User: The target is the putative chemotaxis response regulator receiver protein CheY from Nitrosopumilaceae.

Target sequence: MKIRVMLIDDYHDVTGVISEFLGFNSIDVIAIGRNGKEAVELYKKYSPDVVVMDYLMPQYNGLYGLENIRKINPNAKVIMLTGSVDEKLQDELIAQGASEILPKPSSMNIIMETIKKVSINNSIPLSN

Starting minibinder: MEEEEEEEERRKRERKTKFYRRLLSKLERAMALVDFFFPDYPRVGEEIVFFRIWREEIREELQ

Computed backbone of the complex, before any changes:
């Protein structure tokens, strides 16, 4: 079964390139959104395995998306992309349940490997 | 058996090369459009650095 990924970024050429790369590597990009509000709507509709979401977006940013996706599914796997080295922001994203925080820029291979990492943790039972 | 494995590896390399050439072309077109149309948009700097890293990553695959 392919990992089902949702990409949330307000710049179409970024999502187009990474979507093709992920598809070539057998990761299924099932939805693309352009802000945090669309992320929530698409999450409800498609129930992806992993969300990759940019923090800095107009109107409804990535924190908005993260918070509201986590209300829908407290176990949601959300990778946040941020160009900020602001420790306060990173602490807030962690507190709100981000699965990983990746810097902008990150290589396509790093993004792909992070998706795989987060997806595997999602499927591993914690109790014995 | 050995010939089938060698042919499969050759087809995989060819598909990978064709894919990365196409991806590189798409990326370079996006870079040109960003520089031309949006030189002063604050997020352009972030996108350009993404594209430069990705371009180098793709070029390594094409070596």
């Amino acid at each position: 079964m392919k990992i089902r990924v949702m990409l949330i970024d307000d710049y179409h050429d970024v999502t187009g390139v990474i979507s093709e790369f992920l598809g070539f590597n057998s990761i299924d990009v099932i939805a693309i959104g352009r802000n945090g509000k669309e992320a929530v709507e698409l999450y409800k509709k498609y129930s992806p395995d992993v969300v990759v979401m940019d923090y800095l977006m107009p109107q409804y940013n990535g924190l908005y998306g993260l918070e509201n996706i986590r209300k829908i599914n407290p176990n949601a796997k959300v990778i946040m992309l941020t160009g900020s080295v602001d420790e306060k922001l990173q602490d807030e994203l962690i507190a709100q349940g981000a699965s990983e925080i990746l810097p902008k820029p990150s290589s396509m291979n790093i993004i792909m490997e992070t998706i795989k990492k987060v997806s595997i943790n999602n499927s591993i039972p914690l109790s014995n | 058996m050995e010939e089938e494995e060698e042919e499969e590896e050759r087809r995989k390399r060819e598909r990978k090369t064709k894919f990365y050439r196409r991806l590189l072309s798409k990326l370079e077109r996006a870079m040109a459009l960003v520089d031309f149309f949006f030189p002063d948009y604050p997020r352009v700097g972030e996108e350009i650095v993404f594209f430069r890293i990705w371009r180098e990553e793709i070029r390594e695959e094409l070596q």

All structures and binding changes here are computed predictions, not laboratory measurements.

What's the predicted binding outcome of the binder mutations L27M, R43N and E57D?

Reply: A reduction. The binder's R43 originally forms salt bridges with target D10 and D54, while its E57 hydrogen-bonds to the backbone of target M108 and N109. Asparagine drops the charge and aspartate shortens the reach, so either could be responsible, but the variant cannot be placed reliably. The starting design stays.

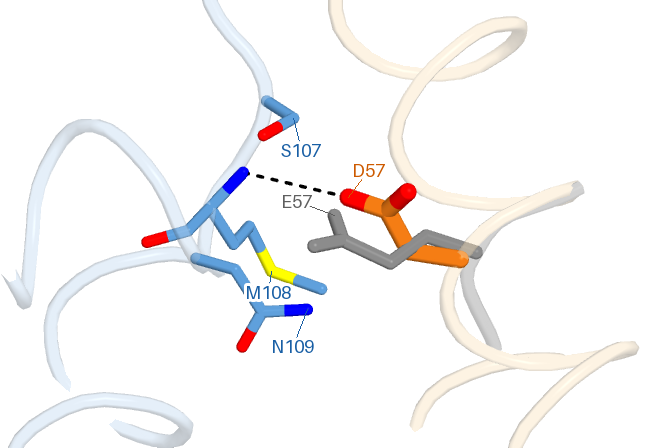
E57D beside target S107, M108 and N109, with the old side chain gray, the new one orange and target residues blue. The close-ups each come from a single predicted structure, whose polar contacts are dashed; the text goes by what most predictions agree on, which may be fewer bonds.

User: If you tried K26Y, A30M, F50Q and E57R, what would you anticipate?

Reply: A steep predicted decline, so none is kept. Tyrosine cannot reproduce binder K26's salt bridge with target E20, and arginine at binder position 57 cannot accept backbone hydrogen bonds as glutamate does. With four mutations and an uncertain binding mode, these are only plausible causes.

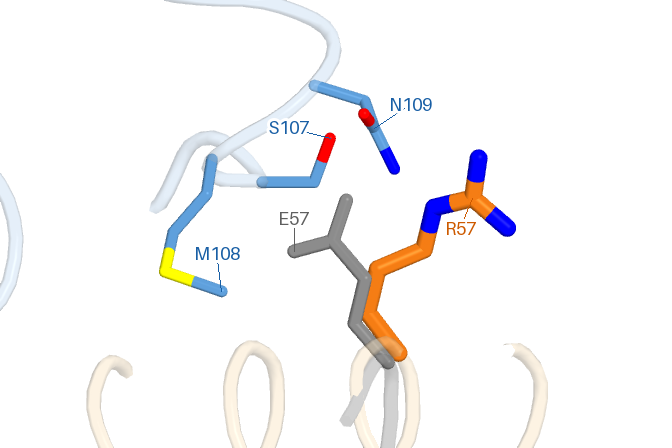
E57R laid onto the earlier design's pose, near target S107, M108 and N109.

User: Does the variant with F19P, Y20K, Y41G and E57D lose affinity?

Reply: Yes, a large loss is predicted, and the starting design stands. The binder's F19 and Y20 cover an aromatic patch formed by target F21 and F24. Both binder rings disappear, proline may distort the first helix, and E57 is shortened again. No dependable pose shows which matters most.

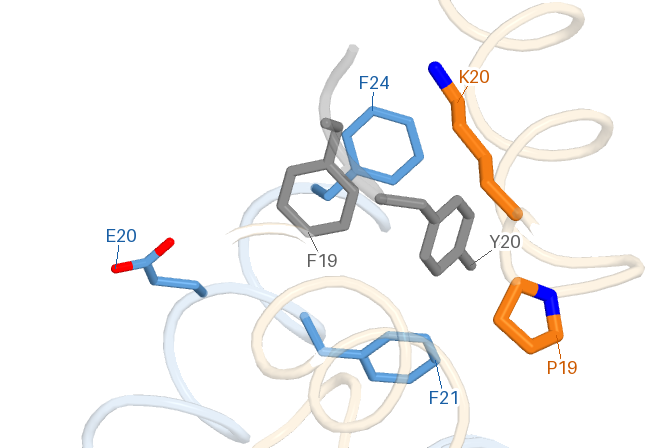
F19P and Y20K laid onto the earlier design's pose, near target E20, F21 and F24.

User: Is K26R with L27I and F50E a gain-of-affinity combination?

Reply: Yes, predicted affinity improves, making this the best design so far. Binder F50 rests against target K104, P105 and S106; E50 gives up the S106 contact but adds a salt bridge to K104. Binder I27 nestles against target V17, which L27 only grazes, and R26 preserves the bridge to target E20. Charge pairing and closer packing may both contribute.

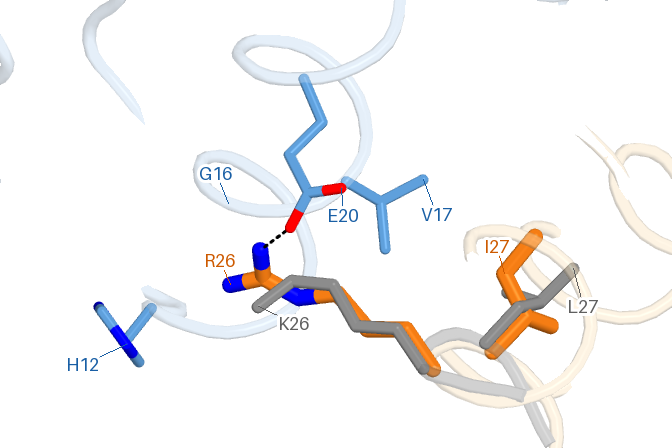
K26R and L27I beside target H12, G16, V17 and E20.

User: What is the expected affinity change for F19Y, R26Q, E57D and E61R?

Reply: A large decrease, so they are dropped. On the binder, R26Q removes the charge paired with target E20, F19Y brings a hydroxyl toward the aromatic patch, and E57D shortens a hydrogen-bonding side chain. The modelled placement is too uncertain to separate these effects.

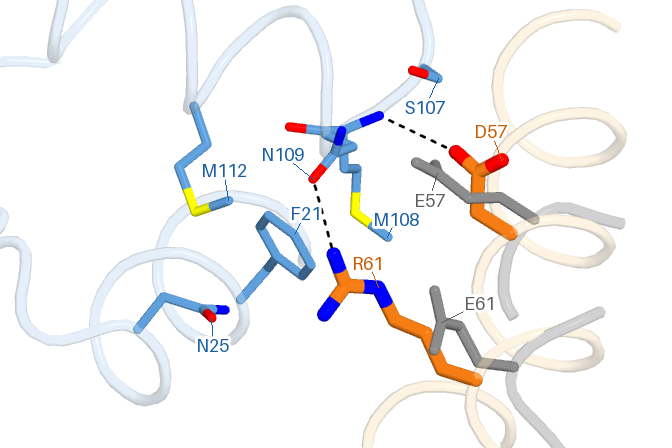
E57D and E61R with nearby target residues, including S107, M108 and N109.

User: Is R11E with R26K an upgrade?

Reply: No, more of a predicted sidegrade, and the step 4 design stays. Binder position 11 has no lasting target contact with either residue. At position 26, lysine keeps the salt bridge to target E20, suggesting that either positive residue serves and that K26R contributes little to step 4's gain.

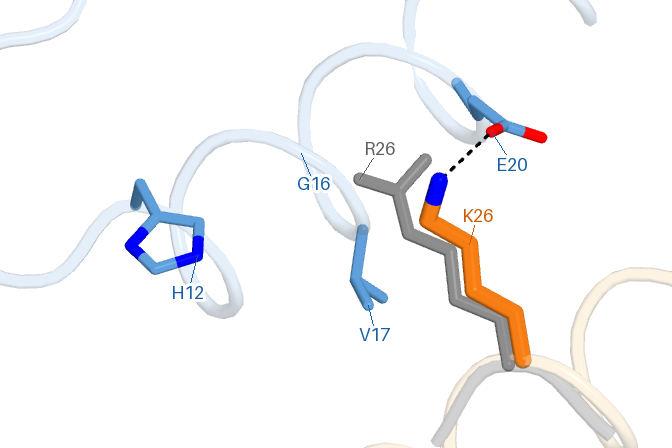
R26K beside target H12, G16, V17 and E20.

User: What's the binding outcome of R15K, F19A, I27P and E46D?

Reply: A large predicted reduction, so none carries forward. Alanine removes the binder ring lying against target E20, F21 and F24, while proline replaces the isoleucine touching target V17 and probably disrupts the first helix. Binder R15 and E46 have little contact to lose. This is inference, since the variant has no trustworthy pose.

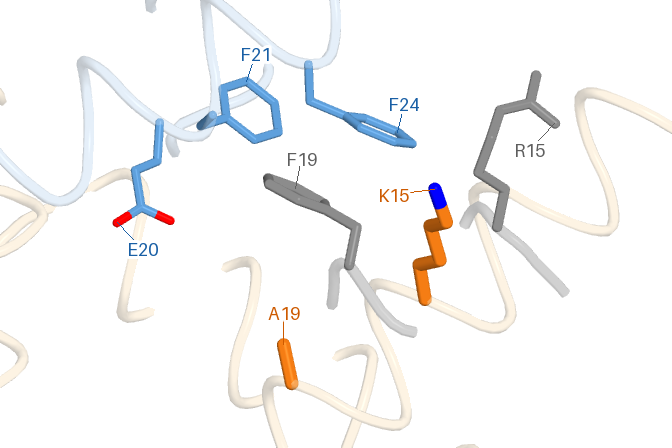
F19A and R15K laid onto the earlier design's pose, near target E20, F21 and F24.

User: What would you anticipate from F51W with E57D?

Reply: A sharp decline in predicted binding, and both are discarded. Binder E57 hydrogen-bonds to target S107 and N109 and to the backbone of M108 and N109. D57 retains only the M108 bond among these, probably because it is one carbon shorter. The bulkier binder W51 also trades target Y11 for V17, so the blame may be shared.

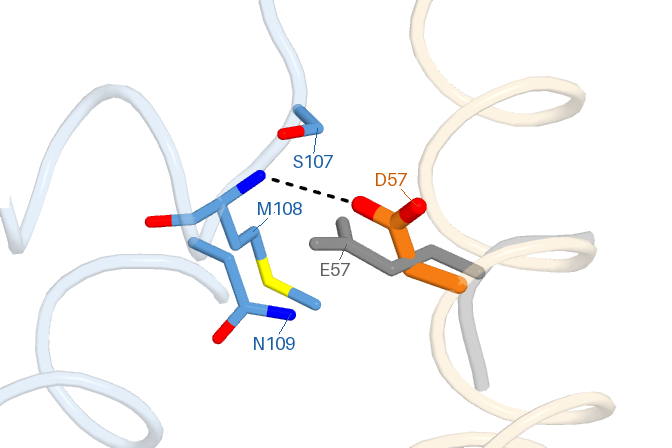
E57D beside target S107, M108 and N109.

User: Does the variant with F19G and E61D lose affinity?

Reply: Yes, much of its predicted affinity is lost, so it is set aside. Where binder F19 spans target E20, F21 and F24, glycine scarcely reaches F24, and binder L23 also loses target M108. Binder D61 gains a hydrogen bond to target N109, but new polar contacts apparently cannot make up for the lost hydrophobic packing.

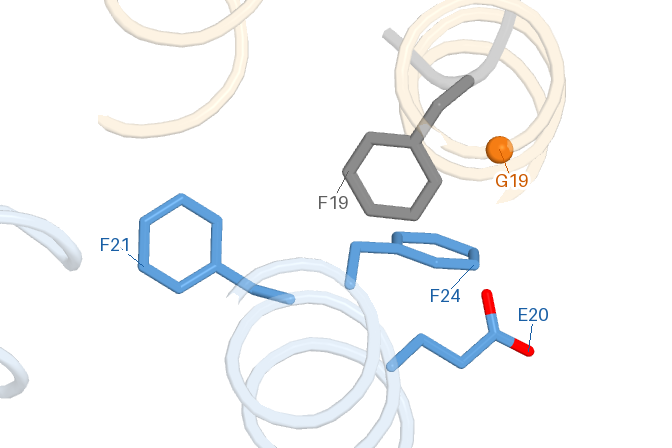
F19G beside target E20, F21 and F24.

User: Is I27M with E47S a gain-of-affinity pair?

Reply: No, it reduces predicted affinity and is not kept. Binder M27 still contacts target V17. Binder S47 removes a negative charge near target D9 and D10, which might seem helpful, but it also loses glutamate's packing against target V14. That loss, or methionine's greater flexibility, may outweigh the relief.

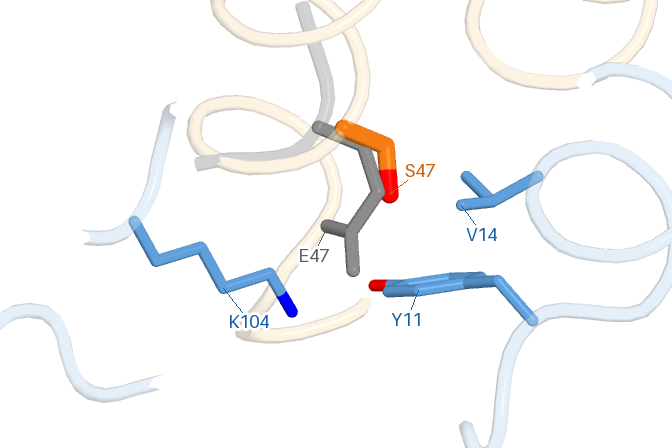
E47S beside target Y11, V14 and K104.

User: What is the expected affinity change for W54Y with E57T?

Reply: A large decrease, leaving the step 4 design in place. Binder W54 sits among target V14, V17, I18, S107 and M108 and hydrogen-bonds to the S106 backbone. Tyrosine probably cannot do both jobs, and threonine seems too short for binder E57's hydrogen bonds. The variant's own contacts cannot be predicted with confidence.

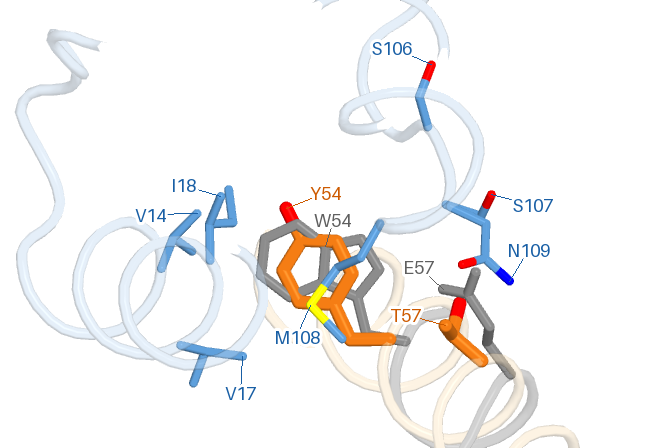
W54Y and E57T among target V14, V17, I18 and S106 through N109.

User: Is R43K with E46S and E57Q an upgrade?

Reply: No, a predicted downgrade, so it is dropped. Binder R43 bridges to target D10 and D54, whereas K43 finds no stable partner in this variant. Binder Q57 keeps its bonds to target M108 and N109 but loses S107, and position 46 only brushes target K104 either way. Either loss could explain the result.

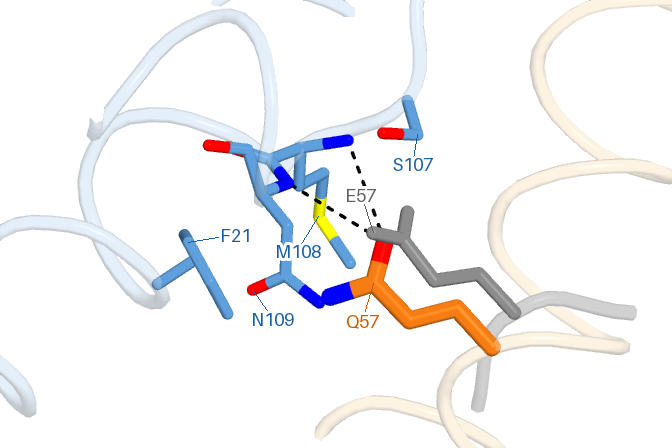
E57Q beside target F21, S107, M108 and N109.

User: What's the binding outcome of R43K with V49A?

Reply: A predicted improvement, and this becomes the best design so far. Here binder K43 forms salt bridges with target D9, D10 and D54, touches L56 and hydrogen-bonds to its backbone. Binder Y41 gains a hydrogen bond to target D10, and binder E46 a bridge to target K104, while A49 largely withdraws from target P105.

Lysine's compact charged tip may suit this acidic cluster. Yet the same lysine fails to engage in step 12, so its value seems to depend on the accompanying mutations, and V49A may share the credit.

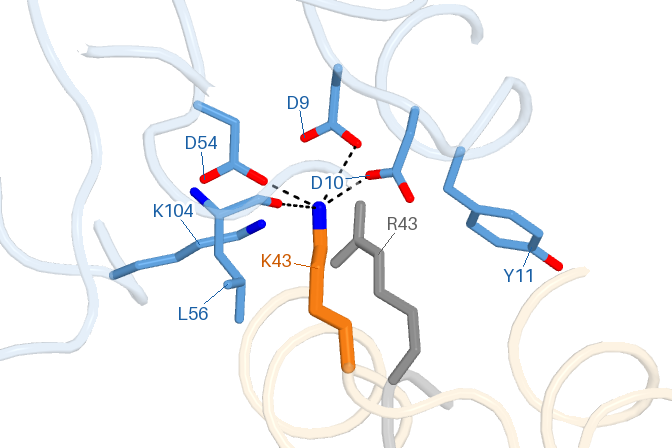
R43K among target D9, D10, Y11, D54, L56 and K104.

User: If you tried R15S with F19Y, what would you anticipate?

Reply: A large predicted decline, so the step 13 design stays. Binder position 15 only skims target F24 before and after. Binder Y19 keeps target F24 but loses E20, and binder L23 separates from target M108. The added hydroxyl may unsettle the helix's fit, though these modest shifts do not fully explain so large a drop.

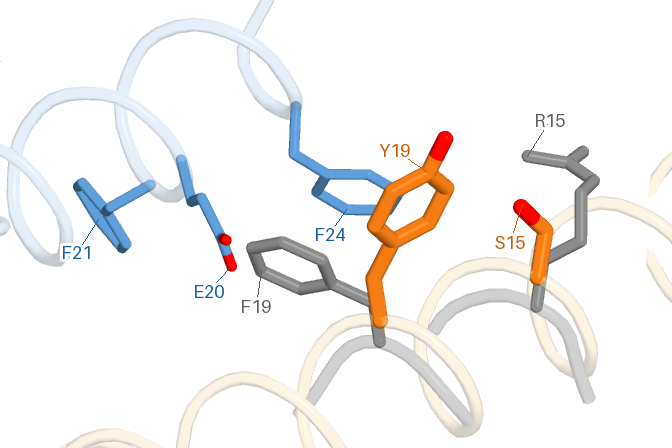
F19Y and R15S beside target E20, F21 and F24.

User: Does the variant with K43Y and F51E lose affinity?

Reply: Yes, predicted affinity falls heavily, and neither is kept. Binder Y43 still touches target L56 but forfeits the salt bridges to the aspartates. Binder E51 retains target V14 while losing Y11 and D13, and puts a negative charge near an already acidic surface. Both mutations plausibly hurt.

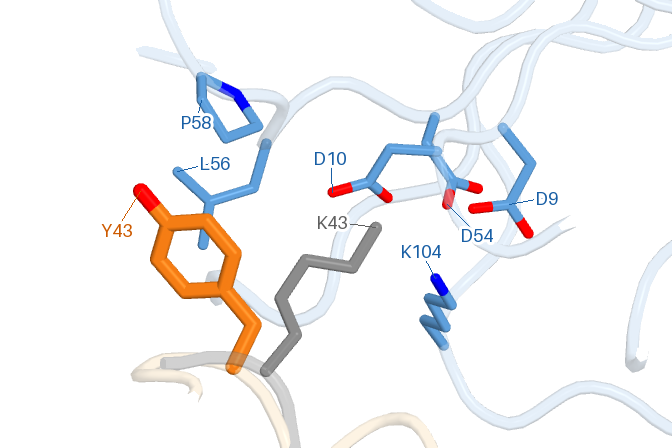
K43Y among target D9, D10, D54, L56, P58 and K104.

User: Do V34L, V44L, I48L and I53L together give a gain of affinity?

Reply: Yes, predicted affinity improves, and all four are kept. Binder L53 adds target S106 to isoleucine's contacts with P105 and S107. Binder L34 stays against target Y11, while positions 44 and 48 make no consistent target contact. Leucine favors helices more than valine or isoleucine does, which may help, but the contacts alone do not settle the cause.

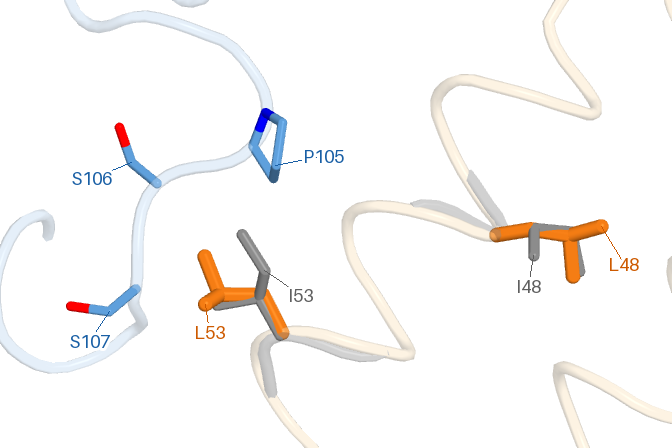
I53L and I48L with target P105, S106 and S107.

User: Which design is best overall, and what does this target want from a binder?

Reply: The step 16 design is predicted to bind far better than the start. It carries K26R, L27I, V34L, R43K, V44L, I48L, V49A, F50E and I53L.

Its sequence: MEEEEEEEERRKRERKTKFYRRLLSRIERAMALLDFFFPDYPKLGEELAEFRLWREEIREELQ

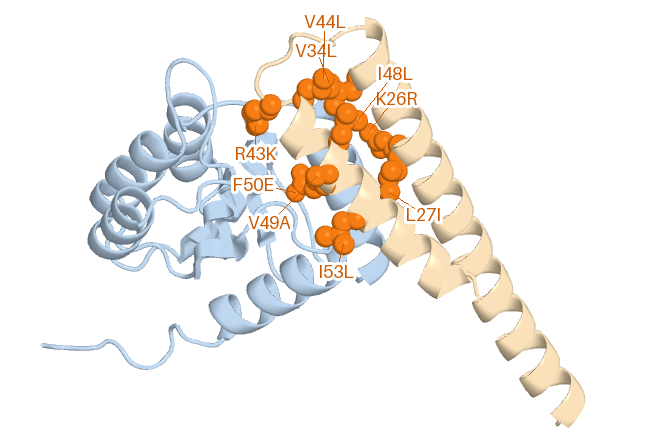
The whole final complex, with the target pale blue, the binder pale orange and side chains that differ from the start as orange spheres.

Along the binder's first helix, the predictions favor hydrophobic packing: F19 and Y20 over the target's F21 and F24 patch, L23 against target V17, F21 and M108, and I27 against V17. They also favor arginine or lysine at binder position 26, opposite target E20.

In the binder's loop, they favor a positive residue at 43 facing target D9, D10 and D54, with lysine's benefit depending on context.

On the second helix, they favor binder E50 opposite target K104, F51 against target Y11 and V14, and L53 along target P105 through S107. Binder W54 supplies a large ring between target V14, V17 and M108, and E57 has the reach to bond to the target backbone at M108 and N109.

The predictions disfavor replacing binder F19 (even with tyrosine), F51, W54 or E57 (even with aspartate), removing the positive charges at 26 and 43, or putting proline in the first helix. Because every step combines mutations, these preferences for individual positions remain inferences.